Designing a nanobody against a DUF4440 protein

The target, a DUF4440 domain-containing protein from Alphaproteobacteria: MNNHDAKELLRVYEQYMACFLANDMDGINSLVTFPITYIADGQAKQLYSFPITPKEMMESKAWDTTIDVQTHVHGVNSSKGHIVSSGTRIRKDQSIIEKYTAFYAFTKTNNCWKMFAISDVILDLQVS

The starting nanobody: QVQLVETGGGSVQAGDSLTLSCAASERTDDRMFFGWYRQVPGKEREPVAALLDSIGYRNYADSVEGRFTISRDNAKNTMYLRMSSLKPEDTAVYYCAAFIFSDGYTLRFYWGQGTQVTVSS

Predicted starting complex, target first:
Amino acid sequence: MNNHDAKELLRVYEQYMACFLANDMDGINSLVTFPITYIADGQAKQLYSFPITPKEMMESKAWDTTIDVQTHVHGVNSSKGHIVSSGTRIRKDQSIIEKYTAFYAFTKTNNCWKMFAISDVILDLQVS
Amino acid sequence: QVQLVETGGGSVQAGDSLTLSCAASERTDDRMFFGWYRQVPGKEREPVAALLDSIGYRNYADSVEGRFTISRDNAKNTMYLRMSSLKPEDTAVYYCAAFIFSDGYTLRFYWGQGTQVTVSS
Repeated sequence: MNNHDAKELLRVYEQYMACFLANDMDGINSLVTFPITYIADGQAKQLYSFPITPKEMMESKAWDTTIDVQTHVHGVNSSKGHIVSSGTRIRKDQSIIEKYTAFYAFTKTNNCWKMFAISDVILDLQVS
Repeated sequence: QVQLVETGGGSVQAGDSLTLSCAASERTDDRMFFGWYRQVPGKEREPVAALLDSIGYRNYADSVEGRFTISRDNAKNTMYLRMSSLKPEDTAVYYCAAFIFSDGYTLRFYWGQGTQVTVSS
């Protein structure tokens, strides 16, 4: 696996997450090829808007921020790459909303990496 | 394990200036993301300023634009938030956050523990 391609792809994810944390939807949309495939609930949906937004997360889940974020490149070449990122979403009192893992597929067209698919999994919280 | 340590918080009067520092415990990539966030007790954490030099990205919350400046000193592995014309509404706990490369294939995101800024009228 080429370290240059992996670092390039991680820089795109870094930009995506920076925009997400800043509630910068124009920045997020600039990193996406629309329609984007969102894989959830046993379906693959083609969407013309980004399916996971900080505003909706704040409103529907009382999301404050995300901690313990780890992001790994699982395969990349000069034109396509796969990232898995995981994290813990918390409320302002620091209680846990959910832990997740998310798969992202990127393609490089015209020397520009764009996200074109997302699949996420909400992980079971530990009991006890 | 990487640690981010904020310093420079304190109590000041409206109109004063204050500079926050955020030092990383390990050497970081010269172009990695840094951000400043703030939280008033009982309210949601909000973005204040963000910097990603690798793409020229620089973003400020509307409420601080023109008054606050984010910057970094790569030799010292330190990020700064210069705050001028402070208002009582700027009173909050300020957190820094950063992405750190763990190796060529892994990126991790860290939060600092926060520093209190109190602005009296």

The site spans a helical face of the target, including Lys7, Leu10, Arg11, Glu14 and Leu21, and a neighboring stretch from Asp64 to Val73. The binder's CDR3 loop pairs with that stretch through backbone hydrogen bonds, while CDR1, CDR2 and the framework add side-chain contacts. Residues are numbered sequentially along each chain, without an antibody scheme. All structures and outcomes here are computed, not measured. Each step mutates the current lead, initially the starting nanobody, and is compared with it.

1. What follows from mutating aspartate 30 to glutamate and methionine 32 to glycine in CDR1, with glycine 104 to aspartate in CDR3? Prediction: The set is computed to be strongly favorable and becomes the current lead. Binder Gly104 only grazed the target, whereas Asp104 packs against target Asn3 and hydrogen-bonds to it, as a carboxylate can with an amide. Binder positions 30 and 32 make little contact before or after, and binder Asp29 loses its salt bridge to target Lys7. The new bond may help, but no mutation is isolated.

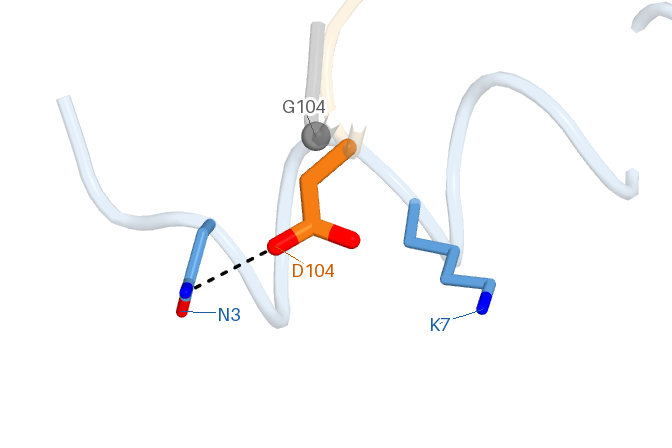
Glycine 104 to aspartate near target Asn3 and Lys7, with old side chains in gray, new ones in orange and target residues in blue. Each close-up shows one of several predicted models, with close polar atoms joined by dashes; the description keeps to bonds found in a majority of the models.

2. How does the binder respond to phenylalanine 33 to tyrosine in CDR1 and serine 102 to glutamate in CDR3? Prediction: The pair is computed to be favorable and is carried forward. Binder Tyr33 keeps the backbone hydrogen bond to target Glu14 and the packing on Glu14 and Ala18. Binder Glu102 merely brushes target Gln70, so the contacts do not explain the gain.

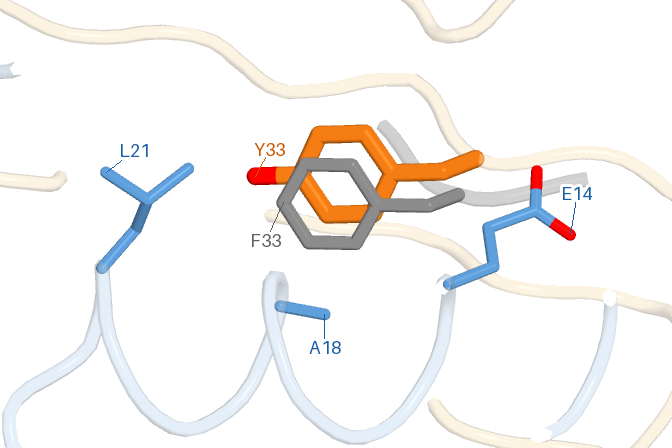
Phenylalanine 33 to tyrosine, with target Glu14, Ala18 and Leu21.

3. What about aspartate 29 to phenylalanine, aspartate 53 to tryptophan and phenylalanine 109 to leucine, one in each CDR? Prediction: These are computed to be strongly unfavorable, and the current lead stands. The binder adopts a different pose, with none of the new residues in steady contact. Binder position 29 loses its salt bridge to target Arg11, and position 109 loses its hold on target Leu21 and Val69. Which mutation moves the binder is unclear.

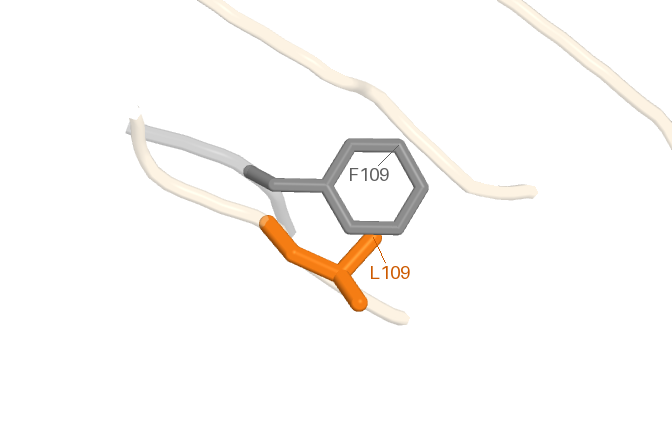
Phenylalanine 109 to leucine, with the old binder laid onto the new pose and no target residue close enough to draw.

4. What happens with isoleucine 55 to valine in CDR2, plus glutamate 102 to aspartate and aspartate 104 to asparagine? Prediction: The combination is computed to be strongly unfavorable and is dropped. No reliable pose emerges. In the current lead, binder Ile55 packs on target Gln15 and binder Asp104 bonds to target Asn3. Shortening the first or neutralizing the second might matter, though this remains an inference.

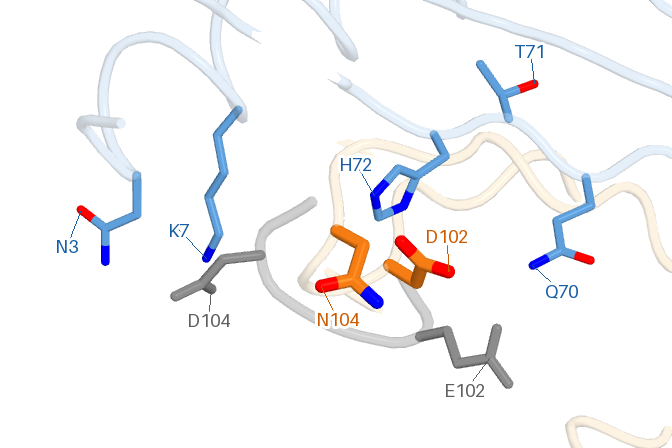
Aspartate 104 to asparagine and glutamate 102 to aspartate, laid onto the earlier pose near target Asn3, Lys7, Gln70, Thr71 and His72.

5. How do glycine 32 to methionine, glutamate 102 to threonine and aspartate 104 to glycine fare? Prediction: They are computed to be strongly unfavorable and are discarded. The binder again cannot be placed with confidence. Two mutations reverse parts of step 1, and glycine at binder position 104 has no side chain to offer target Asn3. That fits a role for Asp104 without proving one.

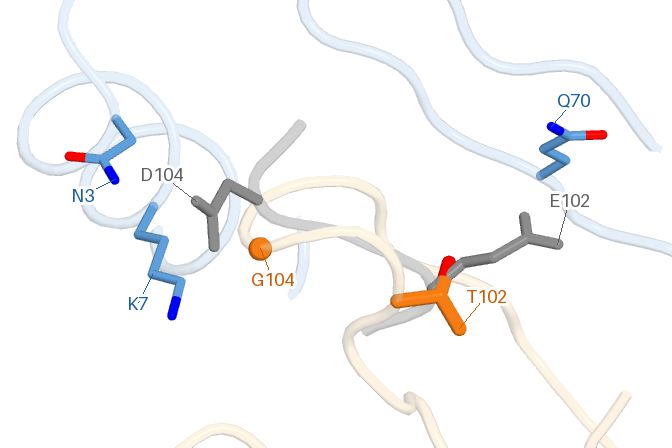
Aspartate 104 to glycine and glutamate 102 to threonine, laid onto the earlier pose near target Asn3, Lys7 and Gln70.

6. What comes of aspartate 29 to tyrosine, with leucine 52 to aspartate and asparagine 59 to lysine in CDR2? Prediction: The result is computed to be strongly unfavorable, so the current lead stays. Binder Tyr29 gives up the salt bridge to target Arg11, and binder Lys59 makes no lasting contact. Binder Leu52 packed on target Glu14 and Gln15, whereas Asp52 sets a negative charge near Glu14. Binder Glu30 gains a salt bridge to target Lys7, which evidently does not compensate.

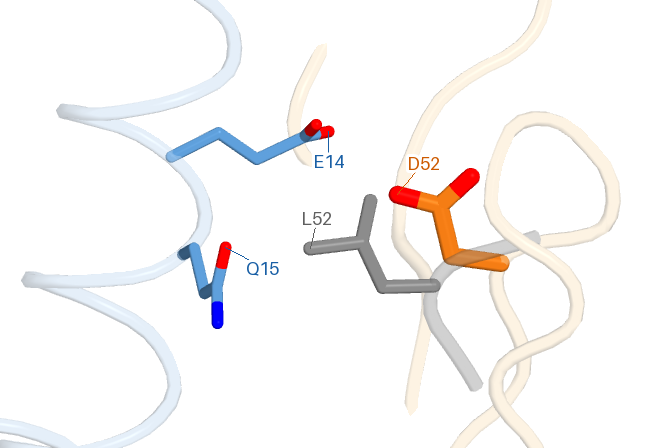
Leucine 52 to aspartate, with target Glu14 and Gln15.

7. What is the effect of glycine 32 to phenylalanine, with phenylalanine 99 to tyrosine and leucine 107 to threonine in CDR3? Prediction: The effect is computed to be unfavorable, and the set is dropped. The pose shifts. Binder position 107 leaves target Leu10 and Glu14, and its backbone pairs with target Val69 instead of Thr71. Binder Tyr99 moves from target Tyr13, Glu14 and Met17 to Leu21 and Val69, while binder Phe32 makes no steady contact. The small, polar threonine may anchor the loop less well than leucine.

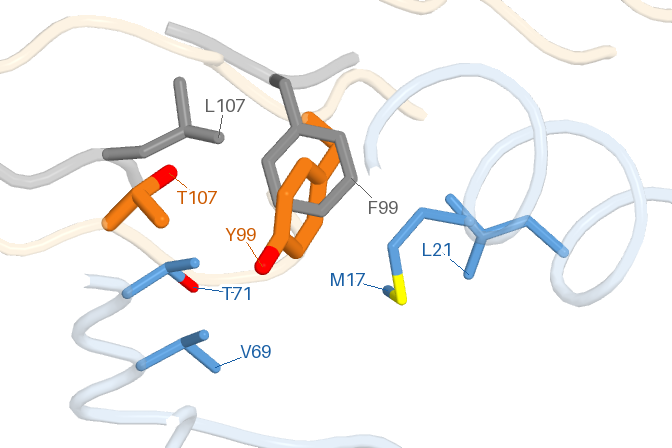
Leucine 107 to threonine and phenylalanine 99 to tyrosine, with the old binder laid onto the new pose near target Met17, Leu21, Val69 and Thr71.

8. What about serine 54 to glycine in CDR2 and leucine 107 to arginine? Prediction: This pair is computed to be strongly unfavorable and is not kept. There is no trustworthy pose. Binder Ser54 had packed on target Arg11, and binder Leu107 on target Leu10 and Glu14. A charged group may sit poorly against Leu10.

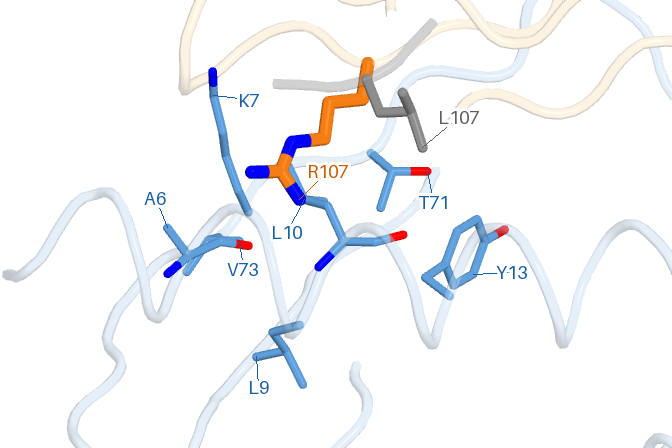
Leucine 107 to arginine, laid onto the earlier pose among target residues including Leu10, Tyr13 and Thr71.

9. How do leucine 107 to arginine, arginine 108 to asparagine and phenylalanine 109 to isoleucine perform? Prediction: They are computed to be strongly unfavorable, leaving the current lead in place. Binder Arg107 forms a salt bridge with target Glu14 but loses Leu10 and nears the like-charged Arg11. Binder Asn108 lacks the hydrogen bond to target Gln70, and binder Ile109 no longer packs on target Leu21. The backbone pairing survives, which suggests that side-chain fit matters too.

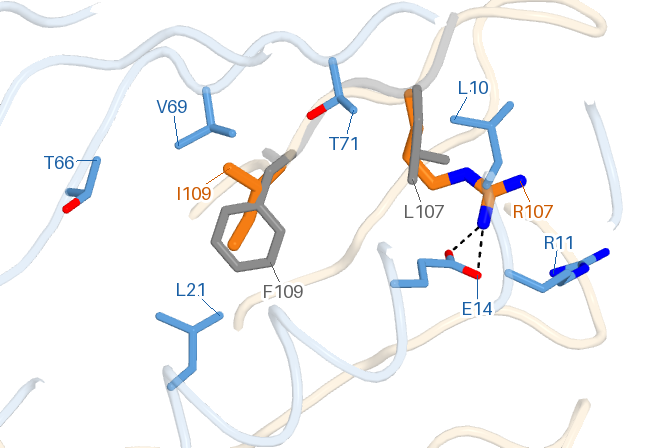
Leucine 107 to arginine and phenylalanine 109 to isoleucine, with target residues including Leu10, Arg11, Glu14, Leu21 and Val69.

10. What follows from asparagine 59 to histidine and, in CDR3, phenylalanine 101 to asparagine? Prediction: The change is computed to be unfavorable and is set aside. Binder Phe101 lay against target Lys7, Leu10 and Arg11, whose hydrocarbon portions suit a broad ring. Asn101 only skims Leu10. Binder position 59 loses just a faint touch on target Ala22, so the missing ring is the likelier cause.

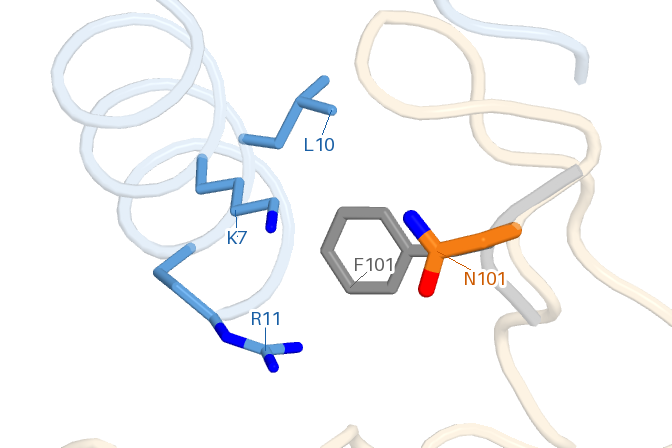
Phenylalanine 101 to asparagine, with target Lys7, Leu10 and Arg11.

11. What happens with phenylalanine 99 to tyrosine and leucine 107 to tyrosine? Prediction: Together they are computed to be strongly unfavorable and are dropped. Binder Tyr107 keeps leucine's contacts and adds a hydrogen bond to target Arg11. However, binder Tyr99 loses target Tyr13 and Met17, and binder Phe101 loses Arg11. The larger, more polar side chains may disturb the loop's packing.

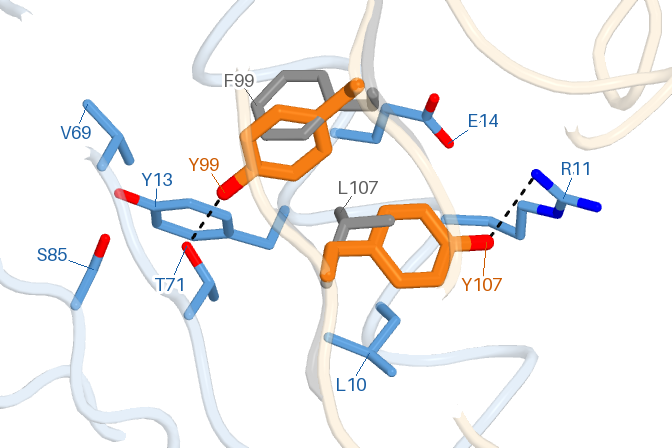
Leucine 107 to tyrosine and phenylalanine 99 to tyrosine, with target residues including Leu10, Arg11, Tyr13 and Glu14.

12. What comes of phenylalanine 34 to methionine in CDR1, leucine 52 to aspartate and phenylalanine 109 to leucine? Prediction: The trio is computed to be favorable and becomes the current lead. Binder Leu109 retains the packing on target Leu21 and Val69 and the backbone pairing with Val69. Binder Trp111 gains target Leu21, and binder Phe99 trades target Tyr13 for Ala18. Binder Met34 makes no steady contact, and binder Asp52 again lies near the like-charged target Glu14. Credit cannot be assigned, but Leu109 and Asp52 are evidently tolerated here, which points to their companions or context in steps 3 and 6.

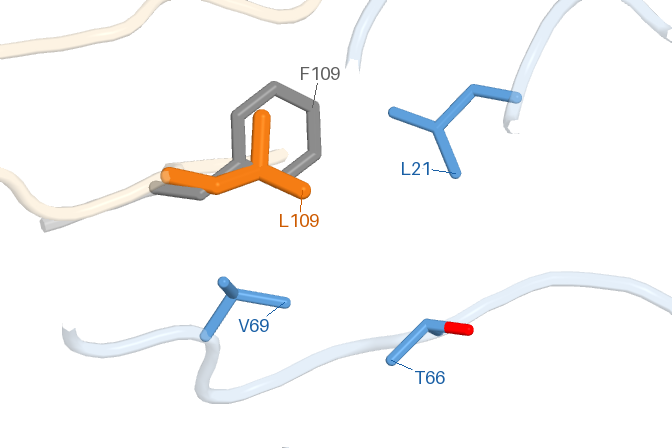
Phenylalanine 109 to leucine, with target Leu21, Thr66 and Val69.

13. How about arginine 31 to isoleucine in CDR1 and arginine 58 to threonine in CDR2? Prediction: These are computed to be about neutral and are not adopted. Binder Arg31 only grazed target Arg11, and neither replacement makes steady contact. Binder Glu30 forms salt bridges with target Lys7 and Arg11 as binder Asp29 loses its own, perhaps an even exchange.

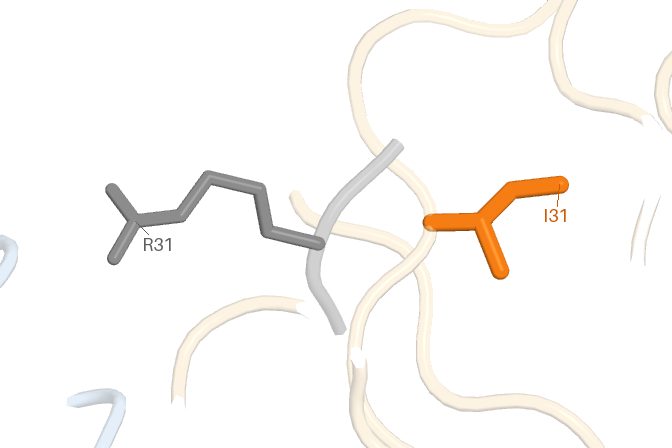
Arginine 31 to isoleucine, with the old binder laid onto the new pose and no target residue near enough to draw.

14. What is the effect of glycine 32 to methionine and aspartate 52 to phenylalanine? Prediction: It is computed to be strongly unfavorable, and the current lead stands. Binder Phe52 removes the charge near target Glu14 and packs on Gln15, while binder Met32 makes no steady contact. The contacts explain little. Every step that enlarges binder Gly32 loses ground, so CDR1 may benefit from glycine's compactness or flexibility.

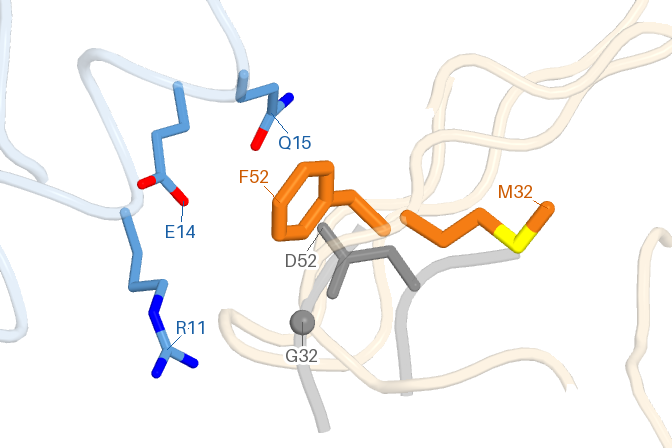
Aspartate 52 to phenylalanine and glycine 32 to methionine, with target Arg11, Glu14 and Gln15.

15. How do aspartate 104 to glutamate and arginine 108 to tyrosine fare? Prediction: The pair is computed to be roughly neutral and is not carried forward. Binder Glu104 still packs on target Asn3, and binder Tyr108 on target Gln70, but both hydrogen bonds disappear. Those bonds therefore seem dispensable, and the negative charge at binder position 104 may matter more.

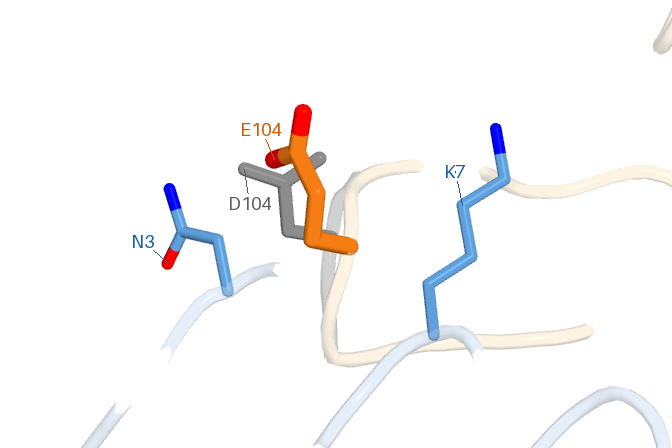
Aspartate 104 to glutamate, with target Asn3 and Lys7.

16. What about tyrosine 33 to aspartate, aspartate 52 to tyrosine and aspartate 104 to leucine? Prediction: The set is computed to be unfavorable and is dropped. Binder Asp33 keeps its backbone bond to target Glu14 but brings a like charge close and loses Ala18. Binder Tyr52 makes no steady contact, and binder Leu104 packs on target Asn3 without a charge or hydrogen bond. Any of these could contribute.

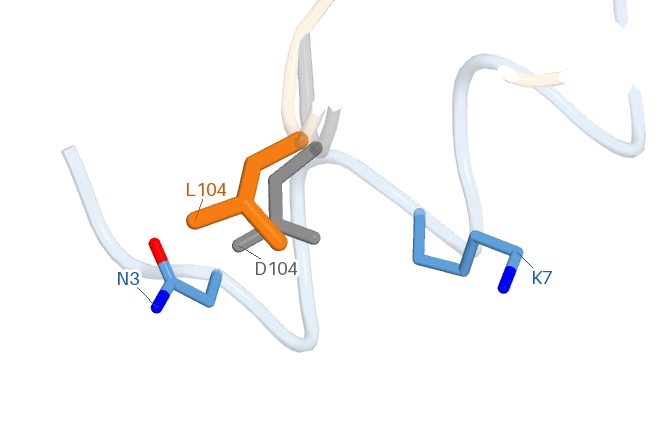
Aspartate 104 to leucine, with target Asn3 and Lys7.

The best design comes from step 12 and carries the mutations of steps 1, 2 and 12. It is computed to be far more favorable than the start, with a confidently predicted interface.

Its sequence: QVQLVETGGGSVQAGDSLTLSCAASERTDERGYMGWYRQVPGKEREPVAALDDSIGYRNYADSVEGRFTISRDNAKNTMYLRMSSLKPEDTAVYYCAAFIFEDDYTLRLYWGQGTQVTVSS

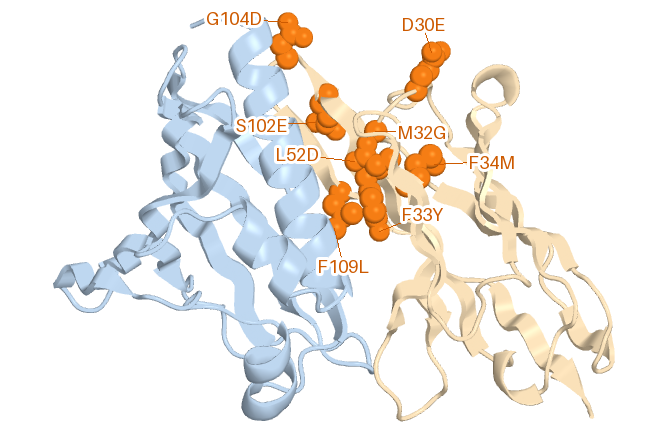
The final complex, with the target pale blue, the binder pale orange and side chains that differ from the start as orange spheres.

The predictions favor a CDR3 whose backbone at binder positions 105, 107 and 109 pairs with target Val73, Thr71 and Val69. They favor hydrophobic binder side chains against the helical face: Phe99 on target Glu14, Met17 and Ala18, Phe101 on target Lys7, Leu10 and Arg11, Leu107 on target Leu10 and Glu14, and leucine or phenylalanine at 109 on target Leu21, supported by framework Tyr37 and Trp111.

Elsewhere in the binder, they favor an acid at 104 beside target Asn3, an acid at 29 or 30 reaching target Arg11, glycine at 32 and an aromatic ring at 33. Binder positions 31, 58 and 108 appear more forgiving. Designs fare worse with threonine, arginine or tyrosine at binder position 107, tyrosine at 99, asparagine at 101, an aromatic residue at 29 or a bulky one at 32. These preferences are inferred from mutations made in groups.